The target is a DUF2442 domain-containing protein from Clostridium perfringens.

Target sequence: MFSNFTISDNFIIEFTTVAGAVLYFNLNPFLDLGDFKQLRNLELLYDCEIDELGGLNWSCGVSLSYDTLMAHAYRK

Starting minibinder sequence: GELDVDIEEFAEAGIVIKAYLESDEDSPYPAIRLVSEKAGESLYVPVPPKSEISEERLNEIIKFHLKRFLKKVKEALNQ

Folding the sequences together gives this model.
Amino acid sequence: MFSNFTISDNFIIEFTTVAGAVLYFNLNPFLDLGDFKQLRNLELLYDCEIDELGGLNWSCGVSLSYDTLMAHAYRK
Amino acid sequence: GELDVDIEEFAEAGIVIKAYLESDEDSPYPAIRLVSEKAGESLYVPVPPKSEISEERLNEIIKFHLKRFLKKVKEALNQ
């Protein structure tokens, strides 16, 4: 479960777990998938909230489930 | 392929949400698409392919997003 996240303008999402570990997710490959193309607009990209299952939800109508995030998350 | 699903349990007060599971040979991710034409709202959710997620977990993700989307639609229509 993530306690916090930050989205950068290079489309990298940084997550901090409740245990304090830091994970990263590269959104760039998803920007070519369907409605995710909208997120190239930074105003839409930043309008994001985390849900109670640990997924990310953008107000423009796209979401990433926790399962998708964890399947591609990495450590530096 | 794709699967169209009408969800009549969410038809109270005339709200109909159409749900699709979209899949394409050229895309690495299937996706759930939820649409309310009346509200002008949609939601697009890529999910892991069936080889990487259990059917039970996928159903949980669908139900969660459907419930959340219905709330958004109700708010857009002023209930």

All structures and binding effects here are computed predictions, so experiments might show something different.

Is Leu43Met + Tyr44Pro + Val45Ile + Arg68Ser predicted to bind better than the starting design, our initial template? On the binder's fourth strand, Leu43 touches target Gly61 and Val62, and Val45 touches target Ser63. Between them, Tyr44 lies against target residues Leu33 to Phe36 and pairs its backbone with target Gly61 and Ser63. The binder's helical Arg68 meets target Glu49 and Asn57.

Result: No, predicted far worse. The mutant has no reliable placement on the target. Proline lacks a backbone NH and may break the strand pairing, though the other substitutions could contribute.

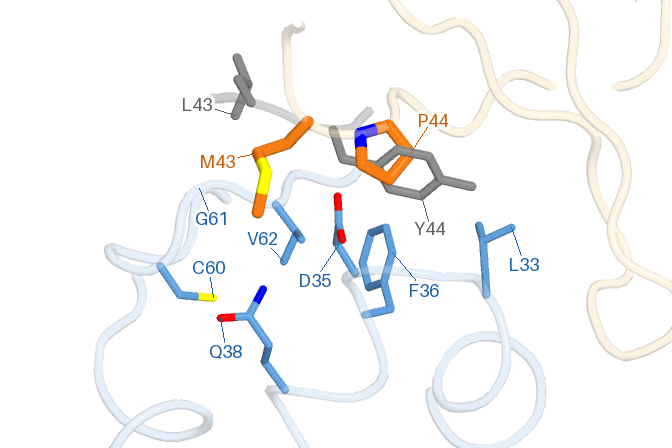
Tyr44Pro and Leu43Met, with old side chains in gray, new ones in orange, and target residues including Phe36 and Gly61 in blue. Only one of the repeated predictions is pictured each time, with dashes for its possible hydrogen bonds; the text goes by what most predictions agree on, which may be fewer bonds.

Where does Tyr44Leu + Phe64Leu land relative to the template? Both remove binder rings: Tyr44 covers target Leu33 to Phe36, and the helical Phe64 rests on target Asp51, Glu52 and Leu53.

Result: Far below it in predicted binding. The backbone pairing survives, but Leu44 loses target Leu33 and Gly34, and Leu64 loses target Asp51. Leucine probably covers these surfaces less well than a broad ring.

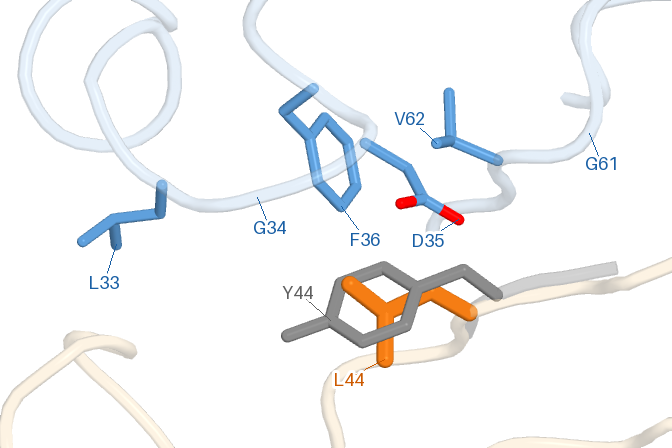
Tyr44Leu beside target Leu33, Gly34, Asp35 and Phe36.

What is your call on Arg57Gly + Phe64Leu: keep, cut, or indifferent? Binder Arg57 forms a salt bridge with target Asp67, while Phe64, on the same helix, covers target Asp51 to Leu53.

Result: Cut; predicted binding worsens. The bridge disappears, and Leu64 holds only target Leu53. Either loss could matter, and glycine may also loosen the helix.

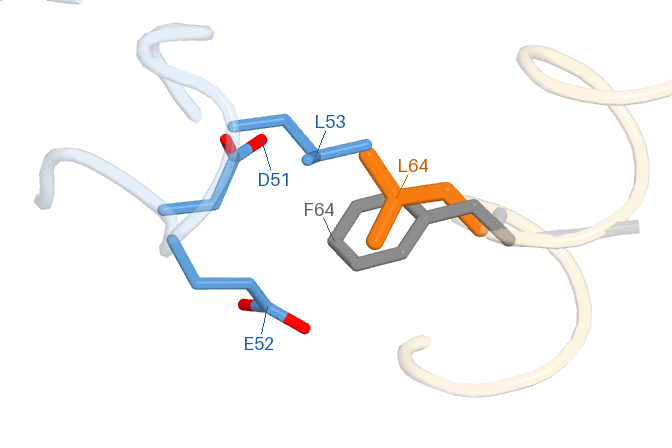
Phe64Leu beside target Asp51, Glu52 and Leu53.

Would you expect Val47Ser + Arg57Lys + Ile61Ala + His65Ser to destabilise the complex? In a binder loop, Val47 grazes target Thr68. Along the helix, Arg57 pairs with target Asp67, Ile61 rests on target Ser65, and His65 brushes target Asp51, Asn57 and Ser63.

Result: Yes, the complex is predicted to be greatly destabilised. No dependable bound arrangement emerges. Lysine preserves the charge, but shortening several side chains together may leave too little supporting surface.

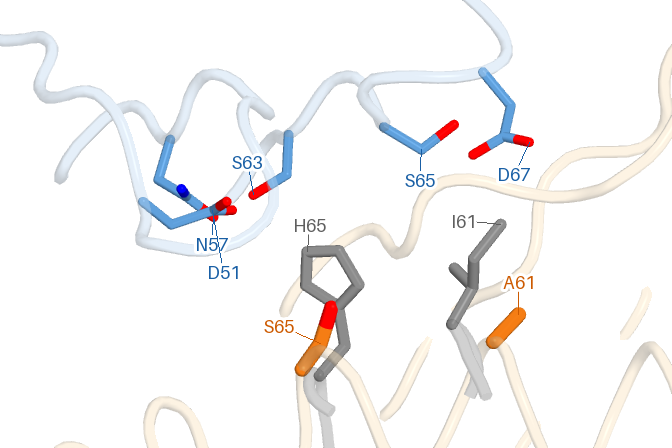
His65Ser and Ile61Ala, overlaid on the template's pose, near target Asn57, Ser63 and Ser65.

How is binding affected by Tyr44Asp + Val45Arg + Val47Ile + Ile61Thr? Binder Tyr44 and Val45 lie along the target strand carrying Ser63, Val47 skims target Thr68, and Ile61 contacts target Ser65.

Result: Very negatively, in the prediction. The binder shifts, and Asp44 loses the backbone pairing, touching only target Leu33. Arg45 bridges to target Asp35 in place of binder Arg33, and Thr61 hydrogen-bonds to target Asp67. These new polar contacts apparently cannot make up for the lost pairing and ring.

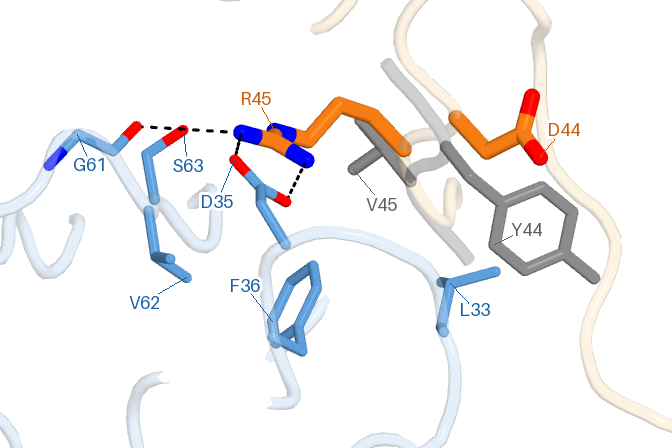
Tyr44Asp and Val45Arg near target Leu33, Asp35 and Phe36, with the template overlaid on the new pose.

Is Ser27Gly + Pro49Ser an upgrade over the template? Both sit in binder loops, where Ser27 only brushes target Leu33 and Pro49 makes no lasting contact.

Result: No, it is a large predicted downgrade. The mutant cannot be placed with confidence. The contacts do not explain this, although both substitutions could make the loops more flexible.

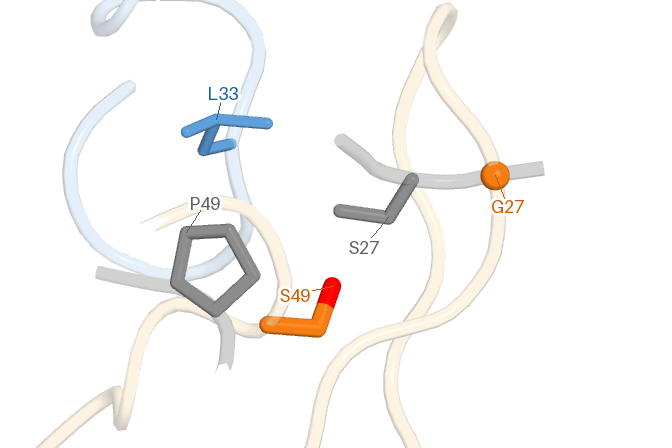
Ser27Gly and Pro49Ser, overlaid on the template's pose, with target Leu33.

Is Glu2Thr + Phe64Tyr predicted to be the better binder? Binder Glu2 lies in a loop without steady target contact, while Phe64 sits against target Asp51, Glu52 and Leu53.

Result: No, predicted worse. Tyr64 keeps those contacts and adds a hydrogen bond to target Glu52. That bond may not repay the cost of stripping water from the hydroxyl, though an effect of Glu2Thr cannot be excluded.

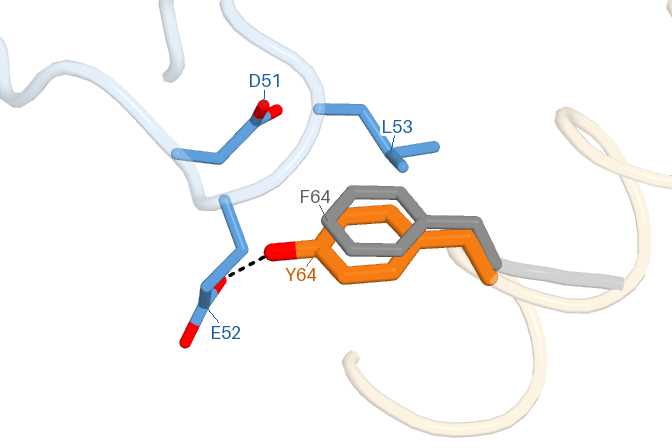
Phe64Tyr beside target Asp51, Glu52 and Leu53.

Where does Tyr29Phe + Leu43Val + Pro48Lys + Arg57Ala land relative to the template? The binder's loop residue Tyr29 touches target Phe30 and hydrogen-bonds to target His72. Leu43 meets target Gly61 and Val62, while Pro48 and Arg57 both contact target Asp67.

Result: Far below it, as modelled. No convincing complex forms. Losing the tyrosine hydroxyl and the arginine salt bridge may contribute, but the individual effects cannot be separated.

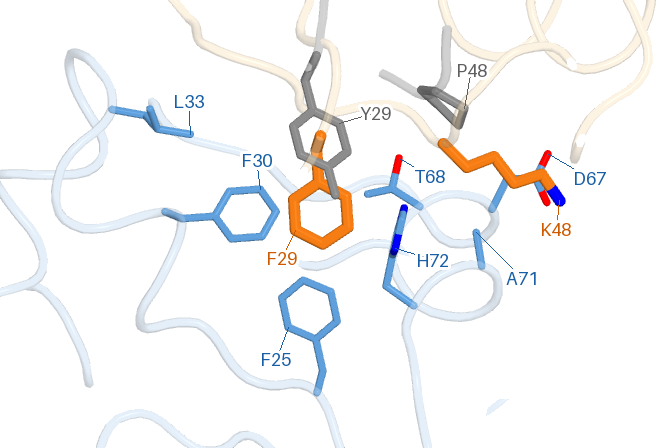
Tyr29Phe and Pro48Lys with target Phe30, Asp67 and His72.

Would you keep, cut, or be indifferent to Ile61Ala + His65Arg? On the binder's helix, Ile61 leans on target Ser65, and His65 lightly touches target Asp51, Asn57 and Ser63.

Result: Cut; predicted binding worsens sharply. Arg65 gains hydrogen bonds to target Ser63 and the target Leu64 backbone. However, Ala61 loses contact, and binder Val45 and Tyr29 stop packing against target Ser63 and His72, respectively. The lost packing seems to outweigh the new bonds.

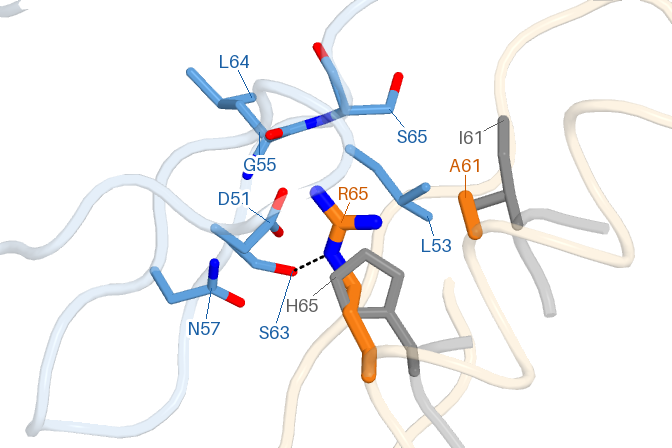
His65Arg and Ile61Ala near target Ser63, Leu64 and Ser65.

Would you expect Tyr29His + Leu43Thr + Ile61His + Arg68Ser to destabilise the complex? Binder Tyr29 meets target Phe30 and His72, Leu43 meets target Gly61 and Val62, Ile61 meets target Ser65, and Arg68 bridges to target Glu49.

Result: Yes, severe destabilisation is predicted. The mutant's position on the target becomes uncertain, plausibly because several separate contact patches are disturbed at once.

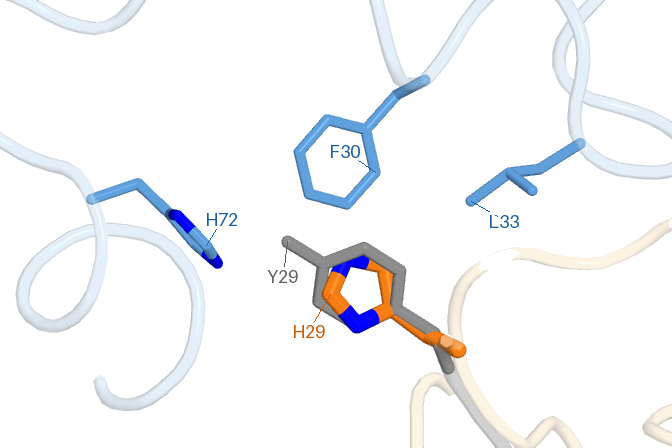
Tyr29His, overlaid on the template's pose, with target Phe30, Leu33 and His72.

How is binding affected by Pro46Ile + Ala76Val? Pro46, on the binder's fourth strand, touches target Phe36, while the helical Ala76 has no steady partner on the target.

Result: Positively, in the prediction, and this mutant becomes the template. Ile46 nestles against target Phe30, Leu33, Phe36 and Leu64. Its backbone pairs with target Ser63 and Ser65 and also hydrogen-bonds to target Thr68. Replacing proline frees an NH, so longer strand pairing and fuller hydrophobic packing are a likely explanation, though Ala76Val is not tested separately. The gain comes despite losses, including the bridge from binder Arg68 to target Glu49.

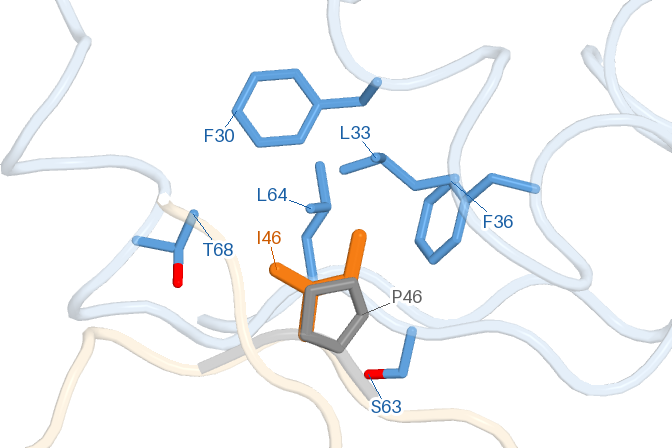
Pro46Ile among target Phe30, Leu33, Phe36 and Leu64.

Is Val5Asn + Glu25Pro + Ser42Thr + Leu43Phe an upgrade over this template? The binder's loop residues Val5 and Glu25 make no lasting contact. On its strand, Ser42 grazes target Asp35 and Gly61, and Leu43 rests on target Gly61.

Result: Yes, it is a predicted upgrade, and all four substitutions join the template. Thr42 and Phe43 keep the same partners, binder Arg68 picks up target Asn57, and Ile46 loses target Leu33. These small changes do not clearly explain the gain; proline might stiffen its loop, or phenylalanine might cover the target glycine better.

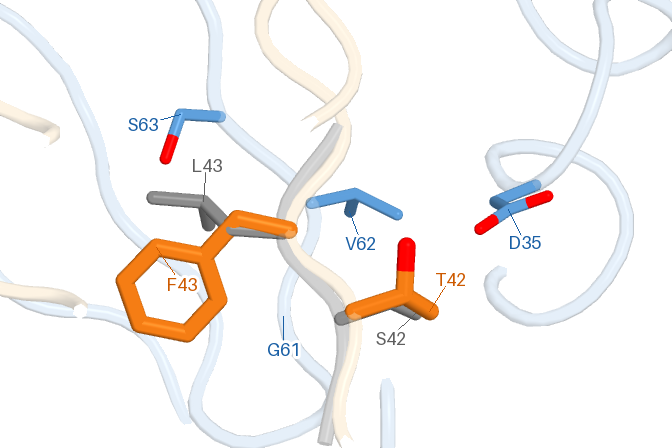
Leu43Phe and Ser42Thr near target Asp35, Gly61 and Val62.

Is Arg33Tyr + Pro48Ala predicted to be the better binder? Arg33, on the binder's third strand, forms a salt bridge with target Asp35, and the loop residue Pro48 touches target Asp67.

Result: No, predicted worse. Tyr33 only grazes target Asp35. Ala48 gains a backbone hydrogen bond to target Thr68, but neither it nor binder Ile53 now packs against target Asp67. Losing the charge pair or the loop's rigidity could be responsible.

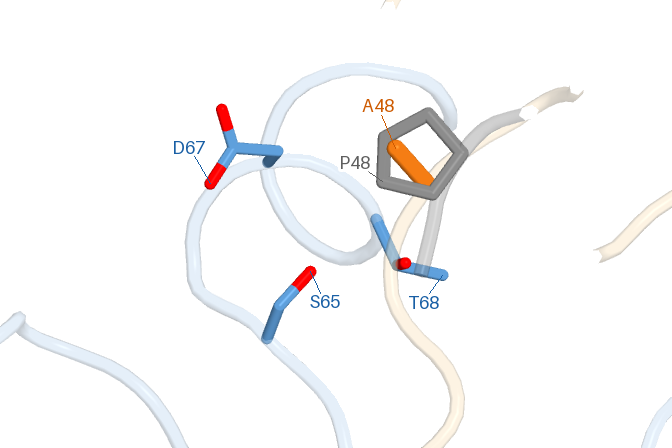
Pro48Ala beside target Ser65, Asp67 and Thr68.

Where does Pro30Ser + Ile62Val land relative to the template? Neither Pro30, in a binder loop, nor Ile62, in its helix, steadily touches the target.

Result: On par in predicted binding, so the template stays. The new residues also lack steady contacts, which may explain the tolerance, although binder Tyr44 loses target Leu33 and Gly34.

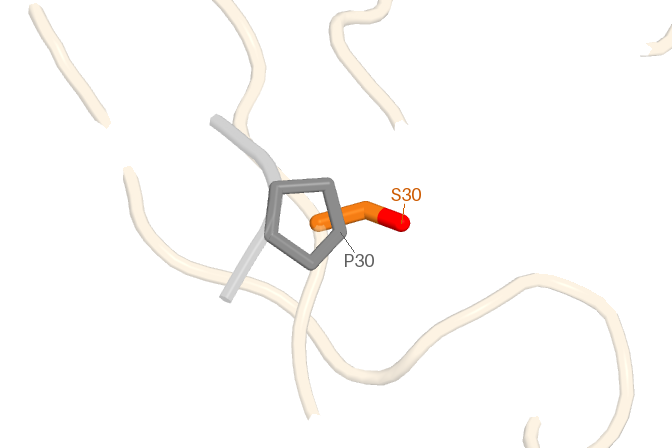
Pro30Ser, with no target residue close enough to draw.

What is your call on Tyr29Trp + Ile53Tyr + Arg57His + His65Asn: keep, cut, or indifferent? Binder Tyr29 now touches target Phe30, Leu33 and His72. Ile53 and Arg57 meet target Asp67, and His65 brushes target Asp51, Asn57 and Ser63.

Result: Cut; computed binding worsens greatly. Trp29 keeps the same partners, but Tyr53 and Asn65 lose contact. His57 offers target Asp67 a hydrogen bond in place of the salt bridge, so a looser hold on that acid is one plausible cause.

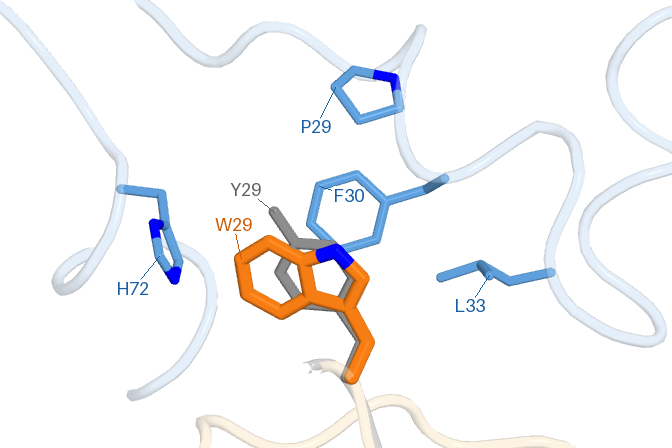
Tyr29Trp beside target Pro29, Phe30, Leu33 and His72.

Would you expect Ser36Asn + Lys38Glu to destabilise the complex? Ser36, on the binder's third strand, and Lys38, in the following loop, have no regular target partners.

Result: No, predicted stability stays about the same, and the template is retained. Neither new residue engages the target, which probably explains why even a charge reversal matters little.

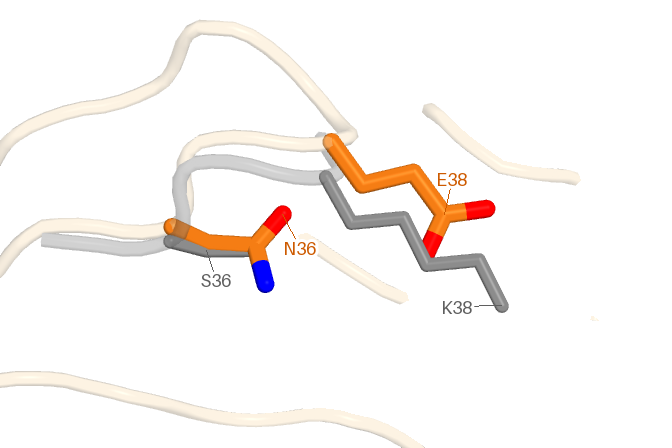
Ser36Asn and Lys38Glu, with no target residue near enough to show.

How is binding affected by Phe43Gln + Ile46Gln + Val47Leu + Arg68Leu? Binder Phe43 covers target Gly61, and Ile46 sits against target Phe30, Phe36 and Leu64. Val47 skims target Ser65 and Thr68, and Arg68 touches target Asn57.

Result: Negatively, in the prediction. Gln46 preserves the packing partners and backbone bonds, Gln43 and Leu47 add hydrogen bonds, and Leu68 only grazes target Asn57. A polar amide may suit the target's hydrophobic cluster less well than isoleucine, though the other substitutions could share the blame.

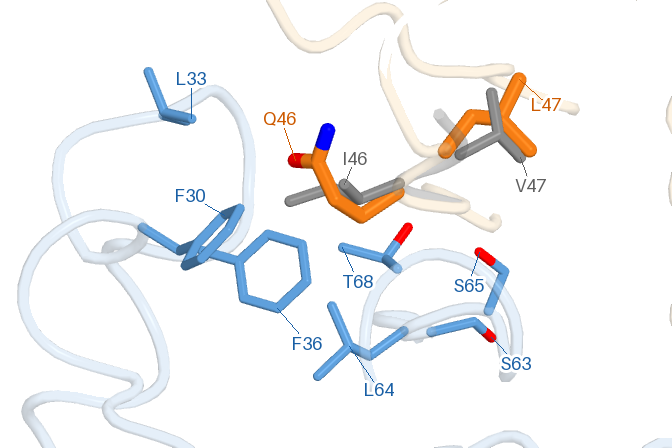
Ile46Gln and Val47Leu near target Phe30, Phe36, Leu64 and Thr68.

The best predicted binder overall carries Val5Asn + Glu25Pro + Ser42Thr + Leu43Phe + Pro46Ile + Ala76Val.

Final sequence: GELDNDIEEFAEAGIVIKAYLESDPDSPYPAIRLVSEKAGETFYVIVPPKSEISEERLNEIIKFHLKRFLKKVKEVLNQ

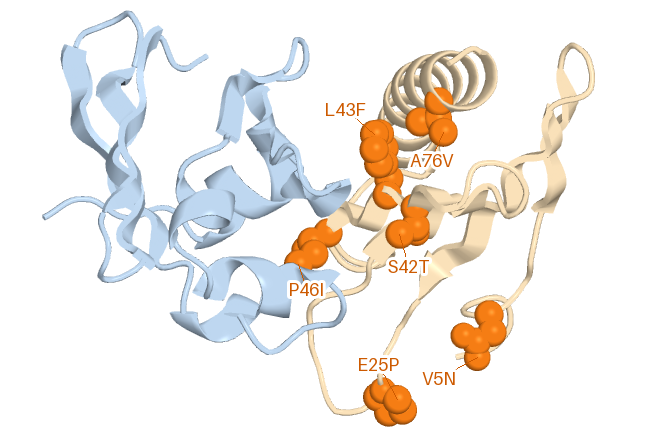
The final complex, with the target in pale blue, the binder in pale orange, and side chains that differ from the start as orange spheres.

For this target, the predictions favor a binder strand whose positions 44 and 46 pair with the backbone of target Gly61, Ser63 and Ser65. That strand does best with an aromatic Tyr44 over target Leu33 to Phe36, a hydrophobic Ile46 against target Phe30, Phe36 and Leu64, and nonpolar residues at 43 and 45. Around it, they favor arginines at binder positions 33 and 57 for target Asp35 and Asp67, Tyr29 near target Phe30 and His72, and Phe64 over target Asp51 to Leu53.

Because these preferences come from combined substitutions, each is an inference. The predictions argue against proline at the binder's pairing positions, against disturbing Pro48, Ile53, Ile61 or His65, and against loosening loops beside the interface. They also caution against trading packing or salt bridges for extra hydrogen bonds.